# Minibinder variants against a cyanobacterial calcium-binding protein

The target is a calcium-binding protein from Cyanophyceae.

Target sequence: MAIINGSVFGDVVTGTIGSDSIAAFGGNDYIYGSSGNDLIKGGSGVDTVDYSMLGQPITLGAGGFVGKGLAGADQIVSVNNVIGAIGQFNTIDASTGNSGIVSISVDLSINSLVVNDIPGIGTIGLGVQNFIDVIGTTQADFIAGDFQGNILNGNGGDDFLFGNSGNDLVIGGQGSDIVLGGSGSDTLIGGSGNDFLNGYGFTLGEFDVLEGGSGADVFTLGDANSPYYLDSGYATITDFNYLEGDKIQVTGSASNYGIAFQDLSGGLATDTLIFFGSDLIGVVQDTTNVIPAFDFIAA

Starting binder sequence: MTKKELKREYNGMKRTRLSFKKYHEYELADIREKYKASGDIEGMEKDIDKANKRYADNEVKFQKFLDWIQMFIKEA

Predicted starting complex, target first:
């Protein structure tokens, strides 16, 4: 157990392998994260906690909790930047330790975490580097990934989720969510509630998987400009259920699309294949109960 | 990201925003049809207000994201 005090100037501080209490005070401070259960107070100025060499993944909560697995857990206070462990699957996890009234805005492509609606404070922004996965609050969140294969989970609330590039797993959770894959071959899960799912990132060769979950969900296969997945790729819709009010959004009239039945997905039943001309754009798994006149809506 | 990749992202998001607007229009029409037989105007107006609130909130998010991408396009 060490007590480490900085100065009013910029300091470079390294903790011990044991539990530390670090007060960096003024100046722009740089604090190397270590093993043990540490309390890290950045103080005034622009302060960084650097876990890059920790050797195992960290989990960063919205309230400044930092889980380090077997290496312990830290509480950070008045810190402006957090650097996750290099080569590890570091997670921003806002699902715990919040009051149920905060929300987050995360964009991993610009290393940004913003926590909104903190009682008595309002909004706080953090720089976040080397993070790959995000779990939201129970409030309406905004979560965007980067170029890597990200796992993004809205948790609860009416969320806006965007995988960006990479092969992403994007989960709406509870609530009515906007779930966007971006470029790459993505897996989208709406969850519960009425979700809007768009896997398409406007690139060739995308193979997206779309699961609506419960509720009246919309699966997009085109917009007002053109059908998606032309020439190559397609979306697989795993759980289309017209009894729940699910719809497939397409370009133009439902009569412009061809339907065929084949067991393409290898499931227990025949799939519905959706064509625009000769292009396969969608596969609705294990059902032949897709009727364009009733189940398609115009973009 | 390259300037070309940023422009693709920007244009794709604009298309998705419009697609979501069309879904919103469908949702409003569907709500009105749902209440047509019952004549429950108060229930209909409550559901329309909820849908419009969600749409307005998401429009703000679409615009913030588009503005953010546009800034990086100009700097690249």
């Amino acid at each position: 157990m060490a007590i480490i005090n900085g100065s009013v100037f910029g300091d470079v501080v390294t903790g011990t392998i044991g539990s530390d209490s670090i007060a960096a005070f003024g100046g722009n401070d740089y604090i190397y994260g270590s093993s043990g259960n540490d309390l890290i107070k950045g103080g005034s100025g622009v302060d960084t906690v650097d876990y890059s060499m920790l050797g195992q993944p960290i989990t960063l909560g919205a309230g400044g909790f930092v889980g380090k697995g077997l290496a312990g857990a830290d509480q950070i206070v008045s810190v402006n930047n957090v650097i996750g462990a290099i080569g590890q699957f570091n997670t921003i996890d806002a699902s715990t330790g919040n009051s149920g009234i905060v929300s987050i805005s995360v964009d991993l492509s610009i290393n940004s975490l913003v926590v909104n609606d903190i009682p008595g404070i309002g909004t706080i922004g953090l720089g976040v580097q080397n993070f790959i996965d995000v779990i939201g609050t129970t409030q309406a969140d905004f979560i965007a990934g980067d170029f890597q294969g990200n796992i993004l989970n809205g948790n609860g609330g009416d969320d806006f989720l965007f995988g960006n590039s990479g092969n992403d797993l994007v989960i709406g959770g509870q609530g009515s969510d906007i779930v966007l894959g971006g470029s790459g071959s993505d897996t989208l899960i709406g969850g519960s509630g009425n979700d809007f799912l768009n896997g398409y990132g406007f690139t060739l060769g995308e193979f997206d998987v779309l699961e609506g979950g419960s509720g009246a969900d919309v699966f997009t296969l085109g917009d007002a400009n053109s059908p998606y997945y032309l020439d190559s790729g397609y979306a697989t819709i795993t759980d289309f259920n017209y009894l729940e009010g699910d719809k497939i959004q397409v370009t133009g009239s439902a009569s412009n699309y061809g339907i065929a039945f084949q067991d393409l997905s290898g499931g227990l039943a025949t799939d519905t294949l959706i064509f625009f001309g000769s292009d396969l754009i969608g596969v609705v798994q294990d059902t032949t109960n897709v009727i364009p006149a009733f189940d398609f809506i115009a973009a | 990201m390259t300037k070309k990749e940023l422009k693709r992202e920007y244009n794709g998001m604009k298309r998705t925003r419009l697609s979501f607007k069309k879904y919103h229009e469908y949702e409003l029409a569907d709500i009105r049809e749902k209440y047509k037989a019952s004549g429950d105007i108060e229930g209909m107006e409550k559901d329309i207000d909820k849908a419009n609130k969600r749409y307005a909130d998401n429009e703000v998010k679409f615009q913030k994201f588009l503005d953010w991408i546009q800034m990086f396009i100009k700097e690249a």

All structures and binding changes described here are computational predictions, not experimental observations.

## The middle of helix 1 and the end of helix 2

Is binding impaired by Ser19Phe in the starting binder?

Prediction: Yes, severely. Ser19, on binder helix 1, hydrogen-bonds to target Gln249, including through backbone. Phenylalanine removes the hydroxyl and adds a ring that may not fit, though the mutant cannot be placed reliably on the target. The starting design remains the incumbent, the best so far.

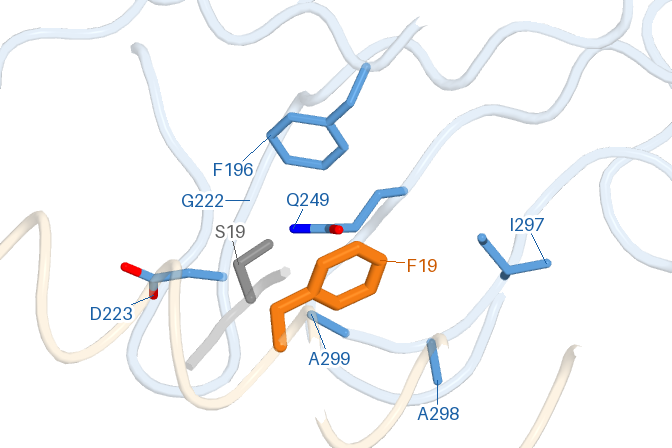
Ser19Phe, with the old side chain in gray, the new one in orange and target residues, including Phe196, Asp223 and Gln249, in blue. Each close-up shows one of several predicted models, with close polar atoms joined by dashes; the text goes by what most predictions agree on, which may be fewer bonds.

Does Phe72Met tighten or loosen the modelled complex?

Prediction: Neither; it is about the same. Both side chains rest against target Ile110 from helix 2, so an aromatic ring seems unnecessary here. Binder Arg8 also picks up a contact with target Phe202, to no evident benefit. Phe72 stays.

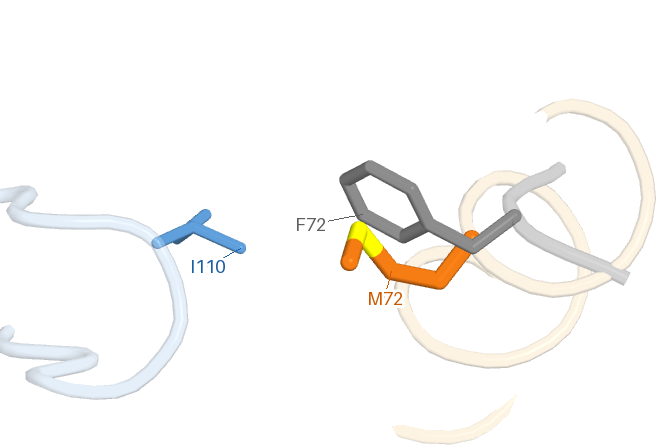
Phe72Met beside target Ile110.

Rank Phe20Tyr against the incumbent: which binds more strongly?

Prediction: The mutant appears stronger. Tyrosine keeps the ring's contacts with target Ile178 and Phe196, and its hydroxyl shows no hydrogen bond to the target. Binder Arg8 gains target Phe202, but it also did so with Phe72Met, so the contacts leave the improvement unexplained. Phe20Tyr is carried forward.

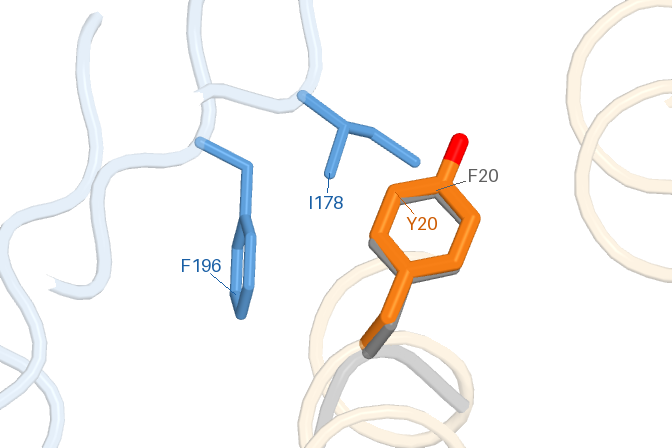
Phe20Tyr with target Ile178 and Phe196.

Does Ser19His make the binder stick better?

Prediction: No, it makes binding far worse. Where serine hydrogen-bonds to target Gln249, histidine yields no trustworthy bound arrangement. Histidine can form hydrogen bonds too, which suggests that polarity cannot make up for a ring's bulk here. Ser19 stays.

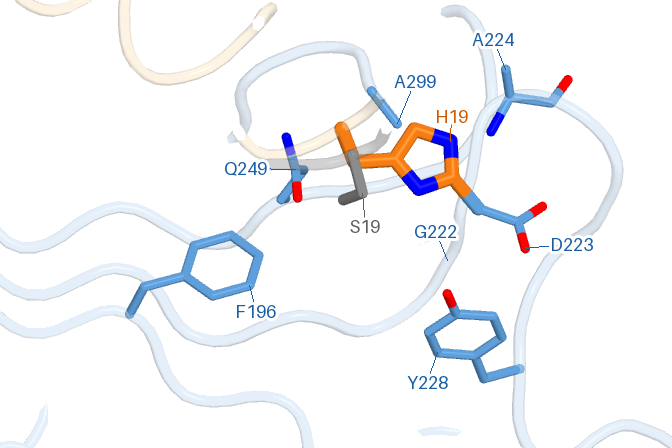
Ser19His among target residues including Asp223, Tyr228 and Gln249.

## The flanks of the interface

Is binding worse or better with Glu9Phe?

Prediction: Worse. In the incumbent, Glu9 on helix 1 only grazes target Phe162, Asn164 and Ser183. Phenylalanine settles against Phe162, but binder Met13 loses that same partner, and binder Arg8 loses target Phe202 and Thr203. The ring may cost its neighbours more than it contributes, and the edit is dropped.

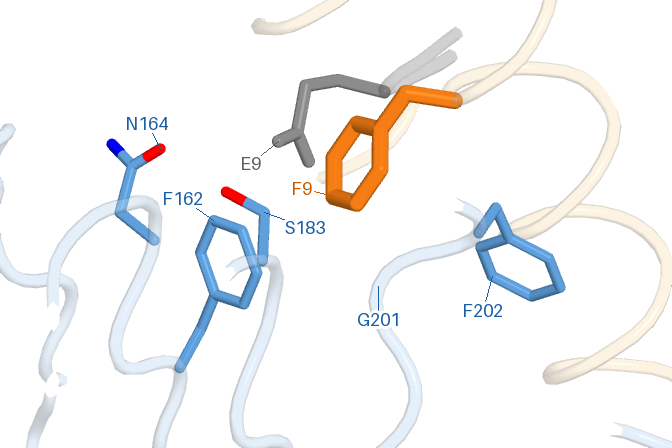
Glu9Phe with target Phe162, Asn164, Ser183 and Phe202.

Is binding impaired by Trp68Val?

Prediction: Not at all; it is enhanced. The incumbent's tryptophan, on helix 2, lies against target Asp107, whereas valine meets target Ile110, plausibly a better partner for a nonpolar side chain. Binder Arg8 also gains a hydrogen bond to the backbone of target Phe202, and binder Phe65 reaches target Ala144, so some benefit may be indirect. Trp68Val joins Phe20Tyr in the incumbent.

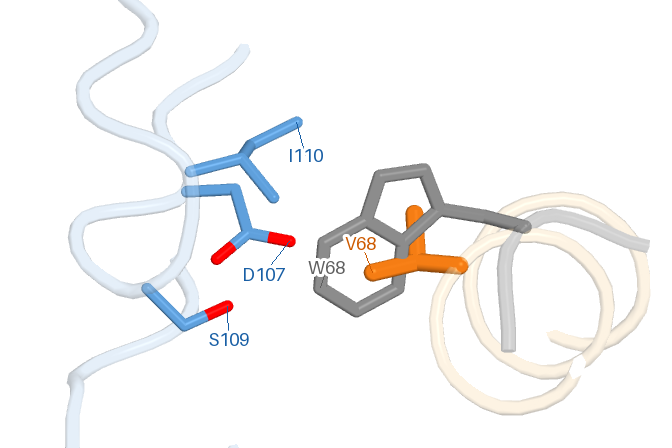
Trp68Val with target Asp107, Ser109 and Ile110.

Does Tyr23Ser tighten or loosen the modelled complex?

Prediction: It loosens the complex greatly. Tyr23 on helix 1 covers Phe196 and Val218 on the target's strands. Serine still touches Phe196 but loses Val218, and is probably too small and polar to bury this hydrophobic patch. Tyr23 is kept.

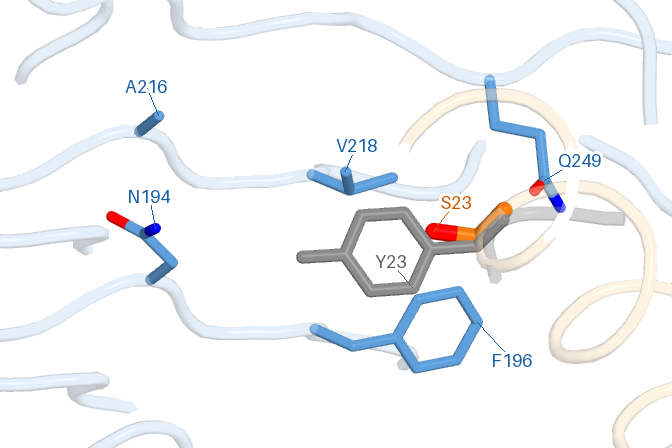
Tyr23Ser with target Asn194, Phe196 and Val218.

Rank Tyr26Trp against the incumbent: which binds more strongly?

Prediction: Neither; they look equivalent. Farther along helix 1, Tyr26 contacts target Ile297. Tryptophan keeps that contact and adds target Lys247, so there seems to be room for a larger ring but little reward. Tyr26 stays.

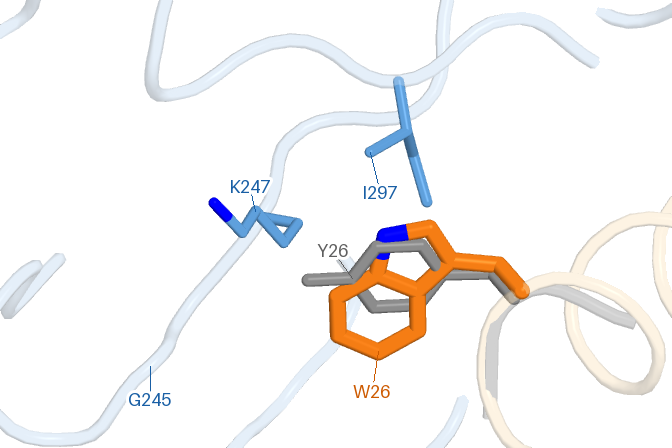
Tyr26Trp with target Gly245, Lys247 and Ile297.

## Helix 2 and the target's phenylalanine patch

Does Phe65Val make the binder stick better?

Prediction: Yes, it improves binding greatly. Phe65 touches target Phe142, Ala144 and Phe162. Valine gives up Ala144 and nestles among Phe142, Phe160 and Phe162, while binder Lys64 gains a hydrogen bond to target Ser105. A compact side chain may let the helix sit more snugly on a surface already crowded with rings. Phe65Val is added to the incumbent.

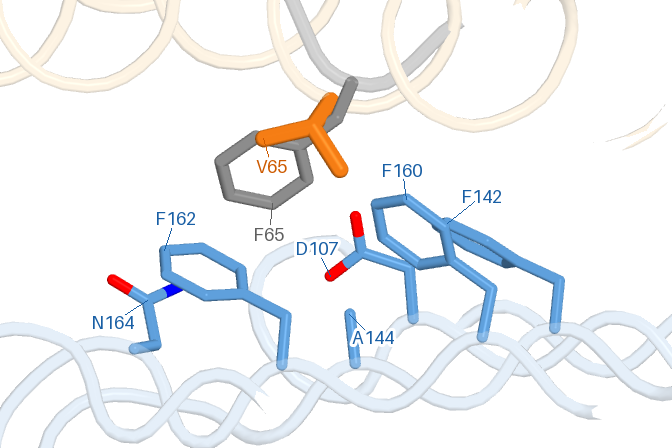
Phe65Val with target Phe142, Ala144, Phe160 and Phe162.

Is binding worse or better with Asn58Met?

Prediction: Neither; it is essentially unchanged. Asn58 leans on target Ile178, and the longer methionine also reaches target Asp158, Asp159 and Phe160. Covering charged aspartates with a nonpolar chain may offset the extra packing. Asn58 is retained.

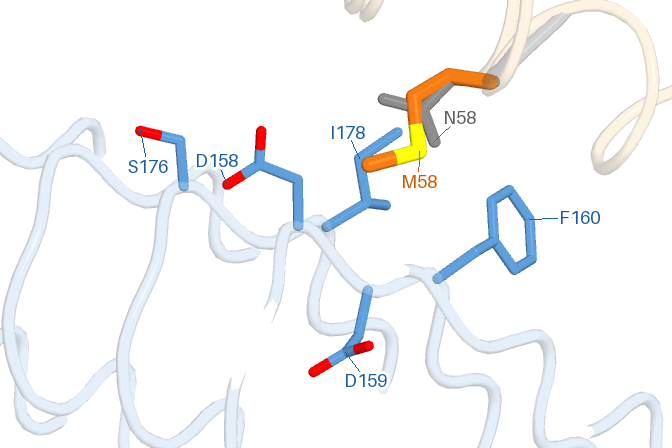
Asn58Met with target Asp158, Asp159, Phe160 and Ile178.

## The binding face of helix 1

Is binding impaired by Tyr20Thr?

Prediction: Yes, it is impaired. Tyrosine spans target Ile178 and Phe196, while threonine reaches only Phe196. Binder Phe62 trades target Ile178 for Leu180, and the backbone hydrogen bonds linking binder Arg8 to target Phe202 and binder Ser19 to target Gln249 disappear. A new bond from binder Tyr23 to the backbone of target Asn194 apparently does not compensate. The ring may help seat the wider interface, and Tyr20 stays.

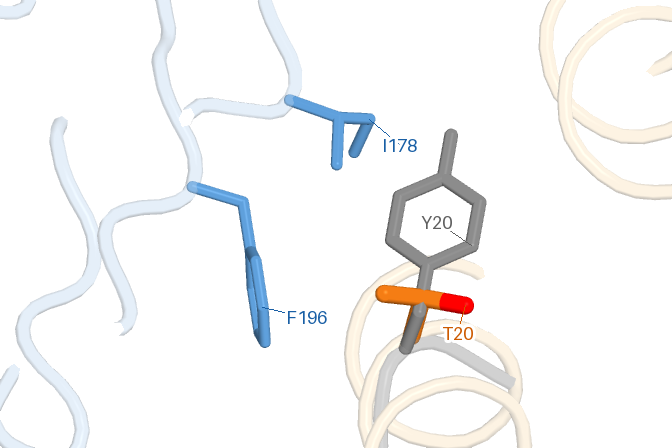
Tyr20Thr with target Ile178 and Phe196.

Does Tyr26His tighten or loosen the modelled complex?

Prediction: Neither; it holds about as well. In this incumbent, Tyr26 touches target Lys247 and Ile297, and histidine keeps only Ile297. Together with Tyr26Trp, this suggests that the Lys247 contact matters little. The incumbent stands.

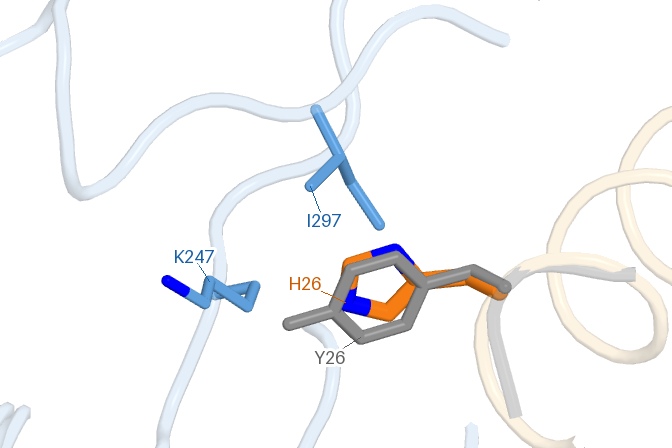
Tyr26His with target Lys247 and Ile297.

Rank Ser19Tyr against the incumbent: which binds more strongly?

Prediction: The incumbent, by a wide margin. No dependable complex emerges for the mutant, so its contacts cannot be compared with serine's bonds to target Gln249. Tyrosine has a hydroxyl, but at the far end of a ring. As with phenylalanine and histidine, bulk is the likely problem, and Ser19 stays.

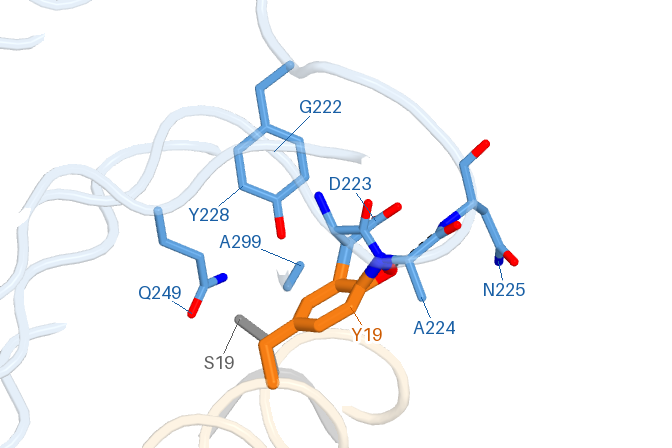
Ser19Tyr with target Asp223, Tyr228, Gln249 and Ala299.

Does Thr16Ile make the binder stick better?

Prediction: No, binding stays roughly where it was. Thr16 touches target Leu180 and hydrogen-bonds to target Asn198. Isoleucine cannot make that bond but lies against target Leu180, Asn198 and Phe202, so added packing may balance the loss. Thr16 is kept.

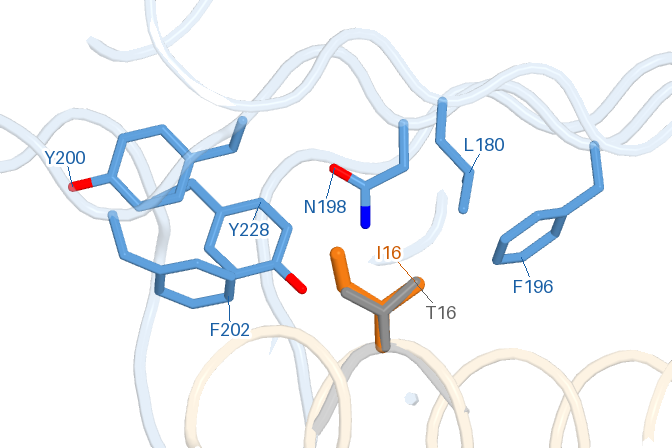
Thr16Ile with target Leu180, Asn198 and Phe202.

## The whole interface

The best design of the series is Phe20Tyr/Phe65Val/Trp68Val, which is predicted to bind far better than the start.

Final binder sequence: MTKKELKREYNGMKRTRLSYKKYHEYELADIREKYKASGDIEGMEKDIDKANKRYADNEVKFQKVLDVIQMFIKEA

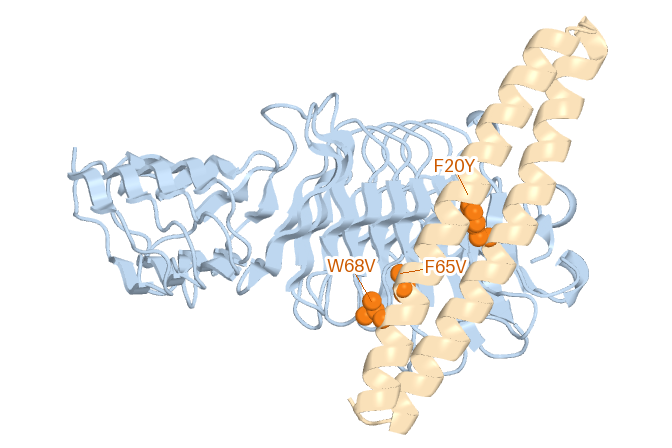
The final complex, with the target in pale blue, the binder in pale orange and the Phe20Tyr/Phe65Val/Trp68Val side chains as orange spheres.

On binder helix 1, the predictions favor a small hydrogen-bonding serine at 19, facing target Gln249, and aromatic rings at 20 and 23 to cover target Ile178, Phe196 and Val218. Tyrosine fares best of the residues tried at both. Binder Arg15 forms a modelled salt bridge with target Asp223, although no mutant tests its importance.

On helix 2, they favor compact hydrophobic side chains: valine at 65 against target Phe142, Phe160 and Phe162, and valine at 68 against target Ile110. Binder positions 16, 26, 58 and 72 accept the alternatives tried without predicted gain, even where contacts are added.

The predictions argue against rings at binder position 19, short polar residues at 20 and 23, phenylalanine at 9, and large aromatics at 65 and 68.